Mutations in a minibinder against FabZ

Target, 3-hydroxyacyl-[acyl-carrier-protein] dehydratase FabZ from an Armatimonadota bacterium: MIDIEQIRDTIPHRYPFLLIDRILEIKEDGTQIVGMKNITANEKILQGHLPGQAVFPGALLVEHMAQVGCYLLMTKPEAKGKLAYFAAIDGVRFKRSAVPGDTLITTVTLIGGRRGIWKIKAETQVEGELVCRGDLTCALVDY

Starting binder, 81 residues: GKEEKIEKIFKEAAKEYLKQGDYGAFAAALFFNNFAILLKSNRKDPDPDNIISIEQMIQEMIGFAAMRDPELAQRVLDAAQ

Predicted starting complex, target first:
């Protein structure tokens, strides 16, 4: 398990767009990562909502998945001195809303990579039910 | 096109914020870059089975950006066109 301090040491994202609370697992072969984010009643991004409205925005579900994938890529030797930028986001499916009290569990699987271009498949679940999925293409670029 | 210029603007802004150590602004710029890419991809290959439409995502992000930074809200609106 990787805590918030280690996450902050690995990716430069910060409040209010740091959307990972913990990394639960990285497979030894580096092909899969499991990340976690709690959704709480006090999140400022939920201000102005009324009962029955969507409480965690769909675009932020995708950003959360992207950050979990970014973490995996940033642990690789090829990422030293580089940033992960997303060149494509495809096949996004939203299956249910995520609300305060939910814990997002996100699995990202590396499906291919060469010459600084990486393809990943991401899936977010709440209590074992699919919330969101997508296919992301990342580029590692110098900065 | 216009979307590619916007992507470049946010990428360059993110690099500059990172050099300055302004990690909050970095994360915001990178998020809006990713959002522009998401919109572009969904316009090319829409999925009618999604429970959250492109229009709904745009409304969500305009609302969030307007509460935080009206200029960012305008950039999100411009990127959506």
């Amino acid at each position: 398990m990787i805590d918030i301090e280690q996450i902050r040491d690995t990716i430069p994202h910060r409040y209010p767009f740091l959307l990972i609370d913990r990394i639960l697992e990285i497979k030894e072969d580096g092909t899969q990562i499991v990340g976690m984010k709690n959704i709480t009643a006090n999140e400022k991004i939920l201000q102005g909502h009324l009962p029955g409205q969507a409480v965690f925005p769909g675009a932020l579900l995708v950003e959360h998945m992207a950050q979990v994938g970014c973490y995996l890529l940033m642990t690789k030797p090829e990422a030293k001195g580089k940033l992960a930028y997303f060149a494509a986001i495809d096949g996004v499916r939203f299956k249910r809303s995520a609300v305060p009290g939910d814990t997002l569990i996100t699995t990202v699987t590396l499906i291919g990579g060469r010459r600084g271009i990486w393809k990943i498949k991401a899936e977010t679940q709440v209590e074992g039910e699919l919330v969101c999925r997508g296919d992301l293409t990342c580029a590692l670029v110098d900065y | 096109g216009k979307e590619e210029k916007i992507e470049k603007i946010f990428k360059e802004a993110a690099k500059e914020y990172l050099k300055q150590g302004d990690y909050g602004a970095f994360a915001a710029a990178l998020f809006f870059n990713n959002f522009a890419i998401l919109l572009k991809s969904n316009r090319k290959d829409p999925d009618p089975d999604n429970i959250i439409s492109i229009e709904q995502m745009i409304q969500e992000m305009i609302g969030f950006a307007a509460m935080r930074d009206p200029e960012l809200a305008q950039r999100v609106l411009d990127a959506a066109q």

In the starting model, binder helix 2 lay across the site, from target Pro12, His13 and Phe17, past the helix bearing Ala59 and Glu63, to the strand spanning Leu83 to Ile89. The following binder loop ran beside target Arg93 to Arg96, while helix 3 reached target Ile45, Pro57 and Gly58. All structures and effects on binding described here were computed, and are presumably reasonable guesses rather than measurements. Each candidate was built on, and compared with, the best design so far, called the reference.

1. The p.Gln56Leu mutation left the binder's predicted hold on the target about as it was in the starting design. In helix 3, Gln56 had no stable partner, whereas leucine met target Leu50. This added hydrophobic contact apparently counted for little, and the mutation was not kept.

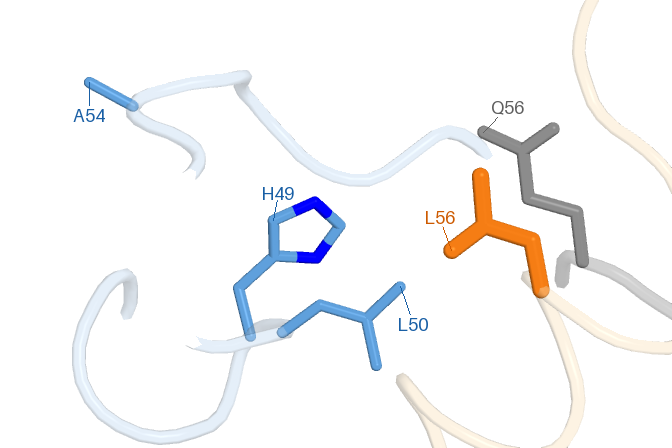
Binder p.Gln56Leu, with the old side chain in gray, the new one in orange, and target His49, Leu50 and Ala54 in blue. Dashes in these pictures mark polar contacts in a single prediction; the text goes by what most predictions agree on, which may be fewer bonds.

2. Introducing p.Lys19Asp and p.Phe64Ile left the predicted affinity essentially unchanged. In helix 1, Asp19 hydrogen-bonded to target Tyr143, where lysine had made no lasting contact. In helix 3, Ile64 retained the ring's contacts with target Phe17 and Ile45 and added Pro57 and Leu60, suggesting that this patch also accepted an aliphatic side chain. Neither mutation was kept.

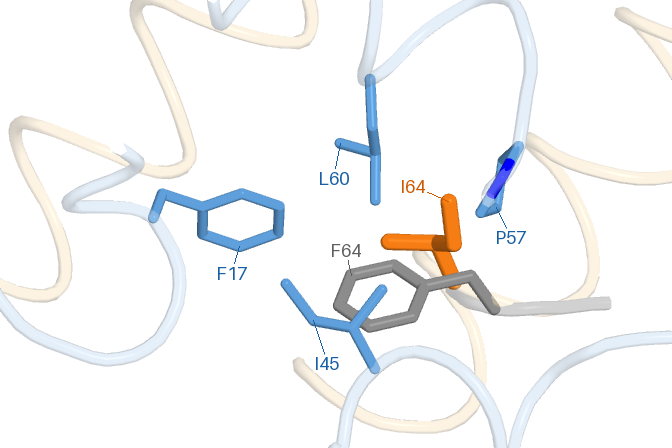
Binder p.Phe64Ile with target Phe17, Ile45, Pro57 and Leu60.

3. Engineered into the reference, p.Ile51Leu and p.Asp69Asn preserved modelled binding. Loop residue 51 lost target Lys95 but stayed against Phe94 and Arg96. It also kept its hydrogen bond to Phe94, which joined the two backbones and needed no particular side chain. Binder residue 69 had no regular partner in either form. The reference stood.

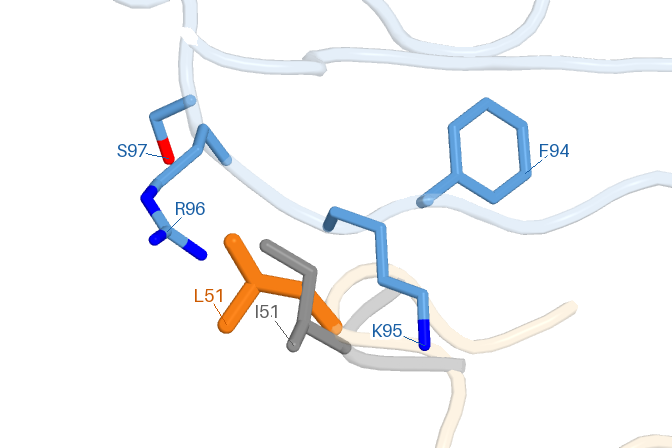
Binder p.Ile51Leu beside target Phe94 to Ser97.

4. Following p.Ile37Leu and p.Met57Ile, predicted binding was greatly enhanced. In helix 2, Leu37 covered target Phe86 to Ile89 just as isoleucine had, and nearby binder Asn33 gained target Tyr85. In helix 3, Ile57 kept methionine's contact with target Phe94 and added Gly58 and Ala59. Leucine generally suits a helix better than β-branched isoleucine, which may have helped, but this candidate alone could not separate the mutations. Both entered the reference.

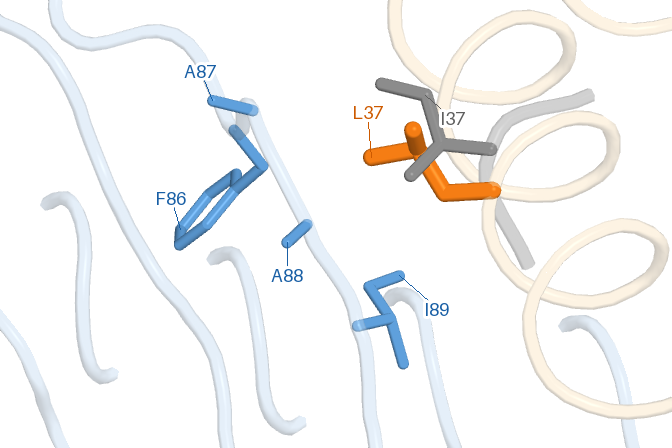
Binder p.Ile37Leu beside target Phe86 to Ile89.

5. The p.Tyr23Glu mutation made the modelled hold on the target much tighter. In the loop before helix 2, tyrosine had rested against target Pro12 and Arg14. Glutamate stayed by the proline and formed a salt bridge with the arginine, so charge complementarity was the likely source of the gain. Binder Lys11 and Leu18 lost their target contacts, yet this candidate became the reference.

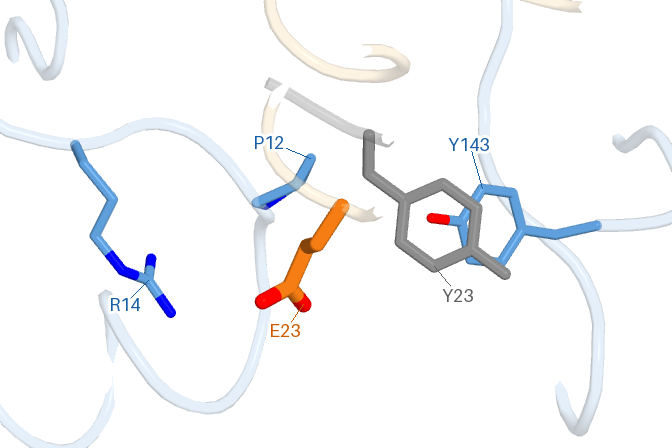
Binder p.Tyr23Glu with target Pro12, Arg14 and Tyr143, the old binder superimposed on the new pose.

6. Introducing p.Asn34Phe and p.Asn50Tyr sharply decreased the predicted affinity. Asn34, in mid-helix 2, had hydrogen-bonded to target Glu63. Phenylalanine reached target Val62, Ala66 and Leu136 but offered the carboxylate no donor. In the loop, Tyr50 lost asparagine's contacts with target Arg93 and Phe94, including a hydrogen bond to the Phe94 backbone. Either loss could have been responsible, and both mutations were dropped.

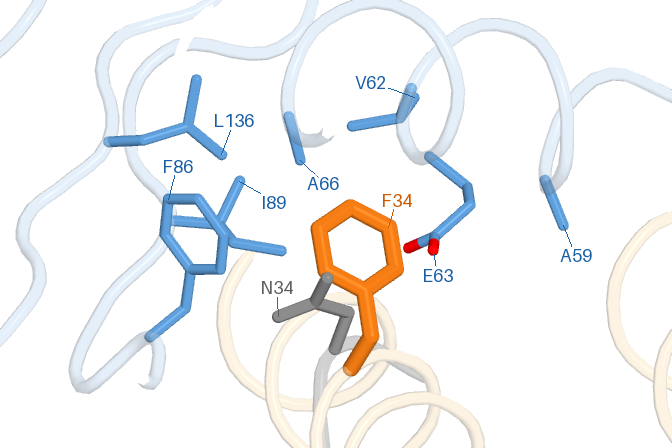
Binder p.Asn34Phe among target residues including Val62, Glu63, Ala66 and Leu136.

7. Built into the reference, p.Ala14Leu and p.Asn34Tyr greatly loosened computed binding. In helix 1, Ala14 had only grazed target Tyr85, and leucine found no partner. Tyr34 hydrogen-bonded to the backbone of target Ala59 and Glu63, giving up asparagine's original bond to Glu63 and its contact with Phe86. With the previous candidate, this suggested that position 34 needed a small polar residue, although neither aromatic was tested alone. The reference was retained.

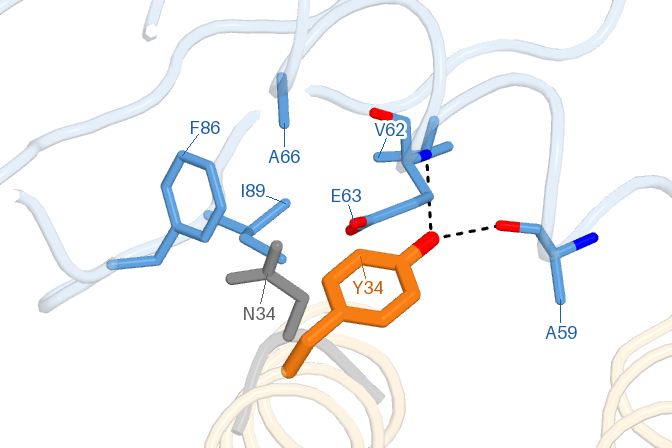
Binder p.Asn34Tyr among target residues including Ala59, Val62, Glu63 and Ile89.

8. Following p.Asp22Gly and p.Leu37Lys, predicted binding was essentially unaltered. Binder loop residue 22 made no persistent contact before or after. Lys37 lost target Phe86 and Ala88 but still lay against Ala87 and Ile89, its methylene groups perhaps standing in for leucine. Neither mutation was carried forward.

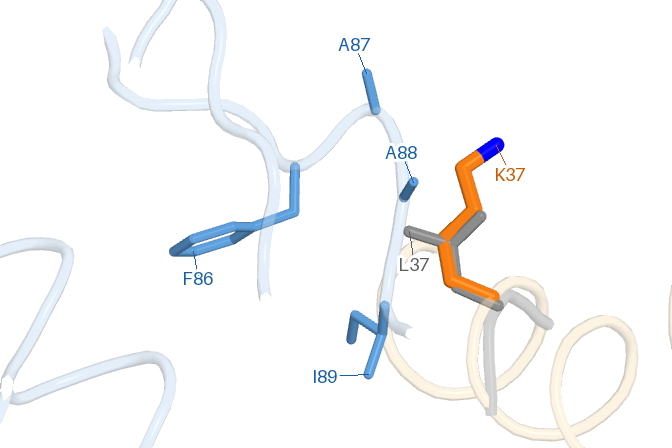
Binder p.Leu37Lys beside target Phe86 to Ile89.

9. Together, p.Phe26Lys and p.Asn33Glu left the predicted hold looser than that of the reference. Early in helix 2, Phe26 had covered target Leu83, Tyr85 and Val141, a largely nonpolar patch that lysine did not engage. Glu33 gained a hydrogen bond to target Tyr85 but lost asparagine's bond to the Phe86 backbone. Both mutations plausibly carried a cost, and neither was kept.

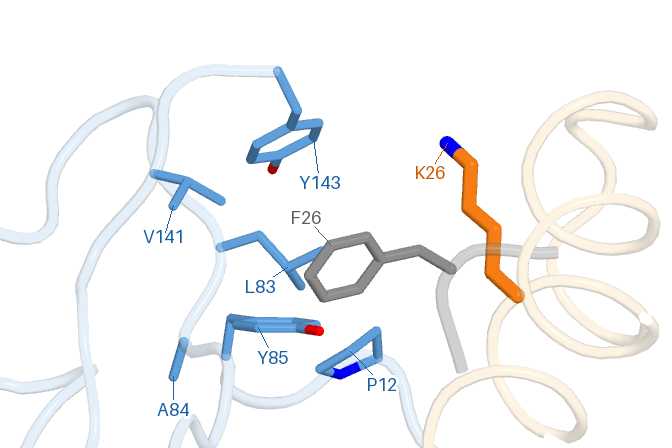
Binder p.Phe26Lys near target residues including Leu83, Tyr85 and Val141.

10. Introducing p.Ile52Glu left the computed affinity about the same. This loop residue exchanged a hydrophobic contact with target Phe94 for a hydrogen bond to the backbone of target Gly58. The trade appeared roughly even, and the reference stood.

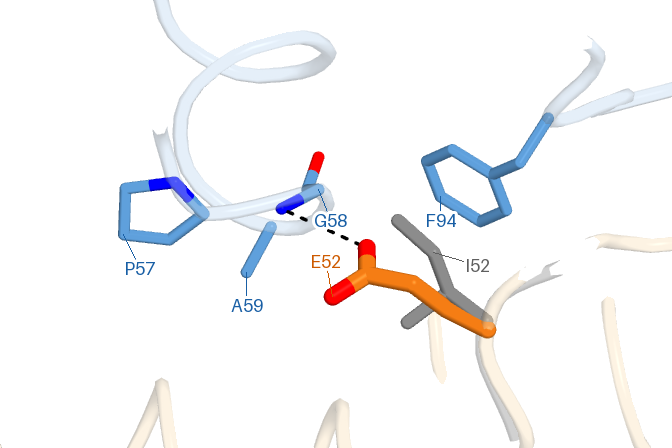
Binder p.Ile52Glu with target Pro57, Gly58, Ala59 and Phe94.

11. Engineered into the reference, the reversion p.Ile57Met preserved predicted binding. Methionine kept target Phe94 but lost Gly58 and Ala59, while the binder loop rearranged its contacts along target Arg93 to Lys95. This pointed to p.Ile37Leu as the main contributor in candidate 4, although the background now included Glu23. Ile57 remained in the reference.

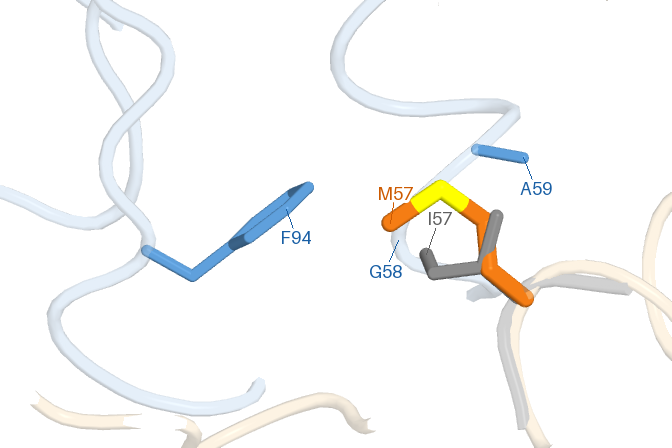
Binder p.Ile57Met with target Gly58, Ala59 and Phe94.

12. Following p.Leu37Phe and p.Asp47Phe, modelled binding was reduced. Phe37 met the same target residues as leucine, Phe86 to Ile89, so its bulk reached nothing new. In the loop, Phe47 touched target Phe94 in place of aspartate's salt bridge with Arg93. The lost charge pair or crowding at the strand might have explained the decline. Both mutations were discarded.

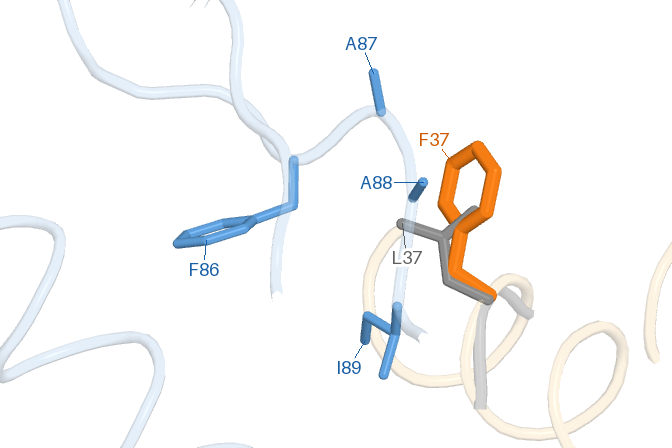
Binder p.Leu37Phe beside target Phe86 to Ile89.

13. The pair p.Asn50Phe and p.Met61Asn left the expected hold much looser. Phe50 still touched target Phe94 but lost the hydrogen bond to its backbone and the contact with Arg93. In helix 3, Met61 had sat against target Ala59, which the shorter, polar asparagine only brushed. As in candidate 6, an aromatic at binder position 50 accompanied a large decline without being isolated as its cause. Neither mutation was kept.

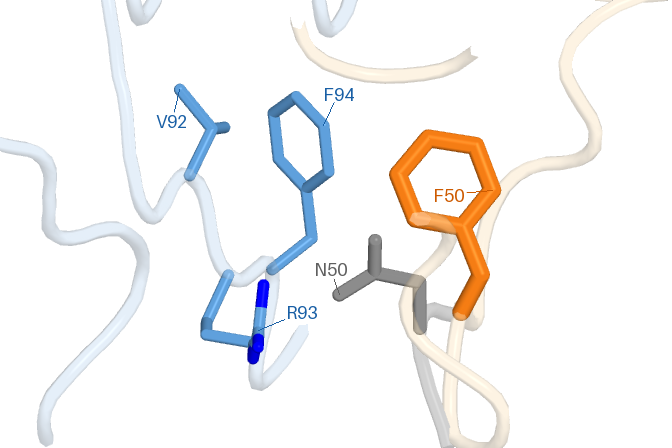
Binder p.Asn50Phe with target Val92, Arg93 and Phe94.

14. Introducing p.Met61Arg and p.Phe64Asn greatly decreased the modelled affinity. Arg61 still met target Ala59, and Asn64 kept target Phe17 and Leu60 while losing Ile45. Since these contacts changed little, the penalty may have come from placing charged and polar groups against a hydrophobic surface. The reference was retained.

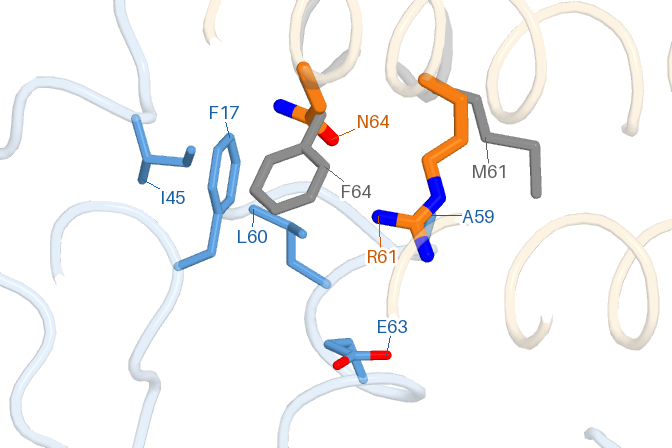
Binder p.Met61Arg and p.Phe64Asn with target Phe17, Ile45, Ala59, Leu60 and Glu63.

15. Placed in the reference, p.Ile51Glu and p.Phe64Ile preserved computed binding. Glu51 no longer leaned on target Phe94 or Ser97, but kept the backbone hydrogen bond to Phe94 and lay beside the basic Lys95 and Arg96. Ile64 exchanged target Ile45 for Pro57 while still covering Phe17 and Leu60, again suggesting that no ring was required. Neither mutation was adopted.

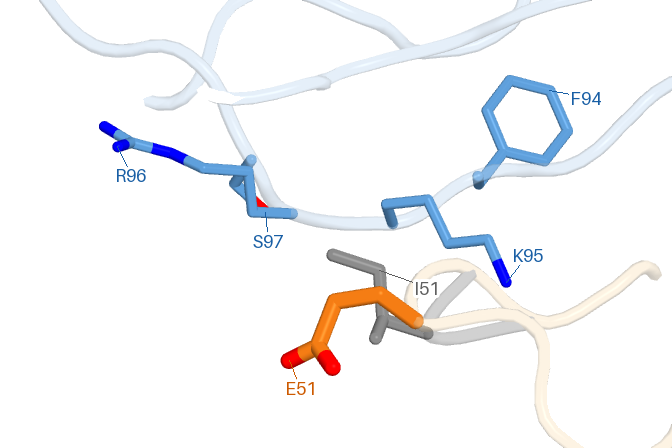
Binder p.Ile51Glu beside target Phe94 to Ser97.

16. Following p.Leu38Phe and p.Phe64Trp, predicted binding was reduced. In helix 2, Phe38 kept target Val62 and Val92 but traded Ala59 for Phe94. Trp64 added target Pro16 to phenylalanine's contacts. The contacts did not explain the decline, though either larger side chain may have fitted less well. The reference stood.

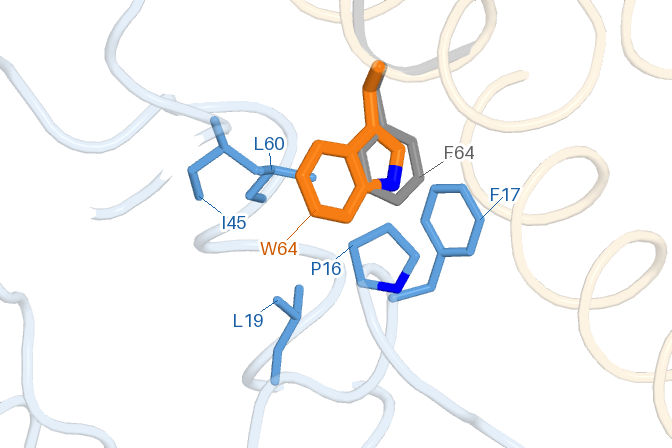
Binder p.Phe64Trp with target Pro16, Phe17, Leu19, Ile45 and Leu60.

17. Combined, p.Leu37Lys and p.Ile51Asp left the modelled hold far looser. Lys37 again lost target Phe86 and Ala88. Asp51 kept the backbone bond to target Phe94 but otherwise touched only Arg96. Because Lys37 had been tolerated in candidate 8 and Glu51 in candidate 15, aspartate's short reach, or the two losses together, seemed a likelier cause than charge alone. Both mutations were dropped.

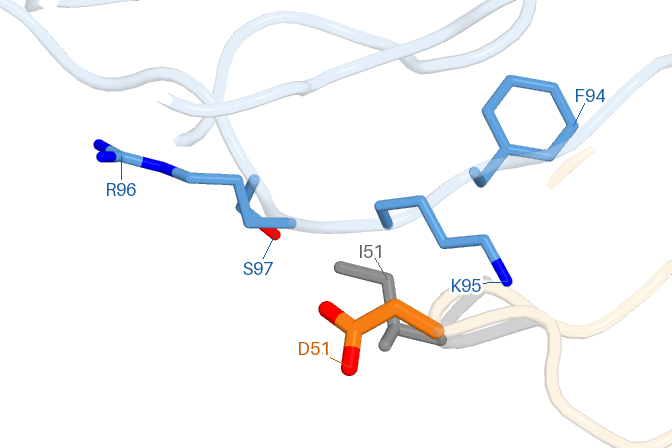
Binder p.Ile51Asp beside target Phe94 to Ser97.

18. Introducing p.Ala27Gly and p.Phe31Val increased the predicted affinity. In helix 2, Gly27 only skimmed target Pro12 and His13, where alanine had rested, and Val31 retained target Phe17 and Glu63. Binder Glu23 gained a salt bridge with target Arg8, while binder Phe26 shifted from target Leu83 and Tyr85 to Pro12. The smaller residues may have let the helix settle differently, though their contributions were not separated. Both entered the reference.

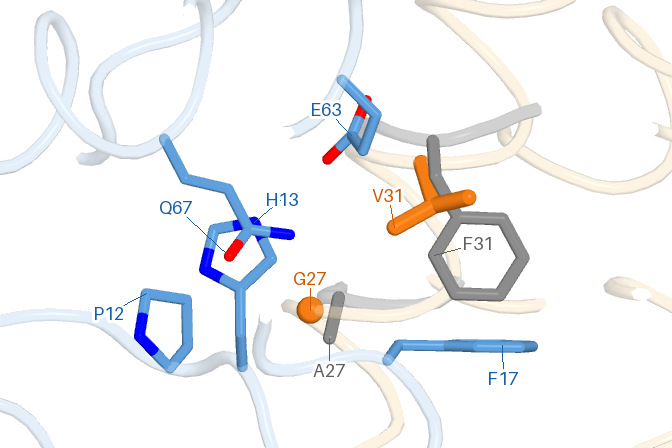
Binder p.Ala27Gly and p.Phe31Val with target Pro12, His13, Phe17, Glu63 and Gln67.

19. Engineered into the reference, p.Gly63Pro loosened predicted binding. Binder Gly63 had made only glancing contact with target His49, and proline had no stable partner. Lacking an amide hydrogen, proline probably strained helix 3. Contacts also shifted in the binder loop, where Asp45 lost its bonds to target Gly91 and Arg93. The mutation was not kept.

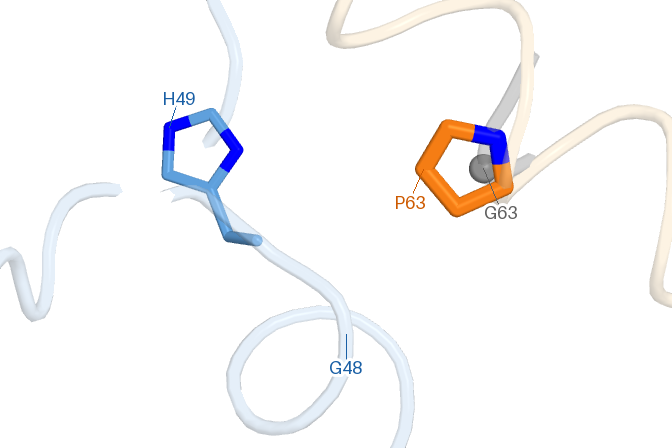
Binder p.Gly63Pro near target Gly48 and His49.

Candidate 18 was the best design overall. It carried p.Tyr23Glu, p.Ala27Gly, p.Phe31Val, p.Ile37Leu and p.Met57Ile, and was predicted to bind far better than the start, through a confidently modelled interface.

Final binder: GKEEKIEKIFKEAAKEYLKQGDEGAFGAALVFNNFALLLKSNRKDPDPDNIISIEQIIQEMIGFAAMRDPELAQRVLDAAQ

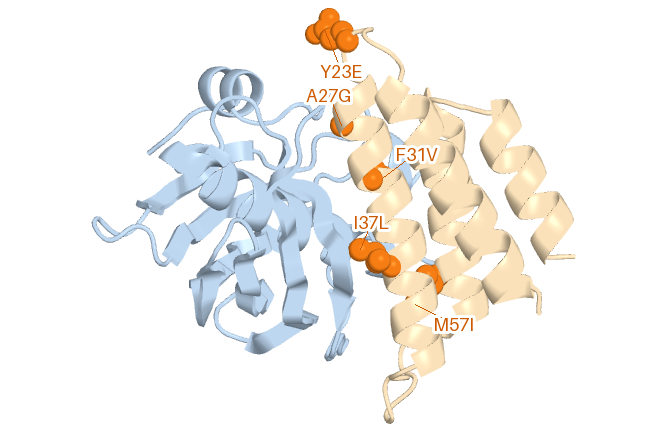
The final complex, with the target in pale blue, the binder in pale orange, and side chains that differ from the start as orange spheres.

The predictions favored an acidic residue at binder position 23, facing target Arg8 and Arg14, as the clearest individual gain. Along helix 2, they favored leucine at 37 against target Phe86 to Ile89, and the small pair Gly27 and Val31 near target His13 and Phe17. Paired mutations also supported keeping binder Asn33 for the target Phe86 backbone, binder Asn34 for target Glu63, and binder Asp47 and Asn50 in the loop beside target Arg93 and Phe94.

Hydrophobic side chains appeared preferable at binder positions 26, 38, 61 and 64, with either phenylalanine or isoleucine serving at 64. Positions 52, 56 and 57 tolerated the alternatives tried, and 51 accepted leucine or glutamate. The predictions disfavored proline at 63 and, on the less certain evidence of paired mutations, aromatics at 34, 37, 38, 47 and 50, tryptophan at 64, aspartate at 51, and polar or charged residues at 26, 61 and 64.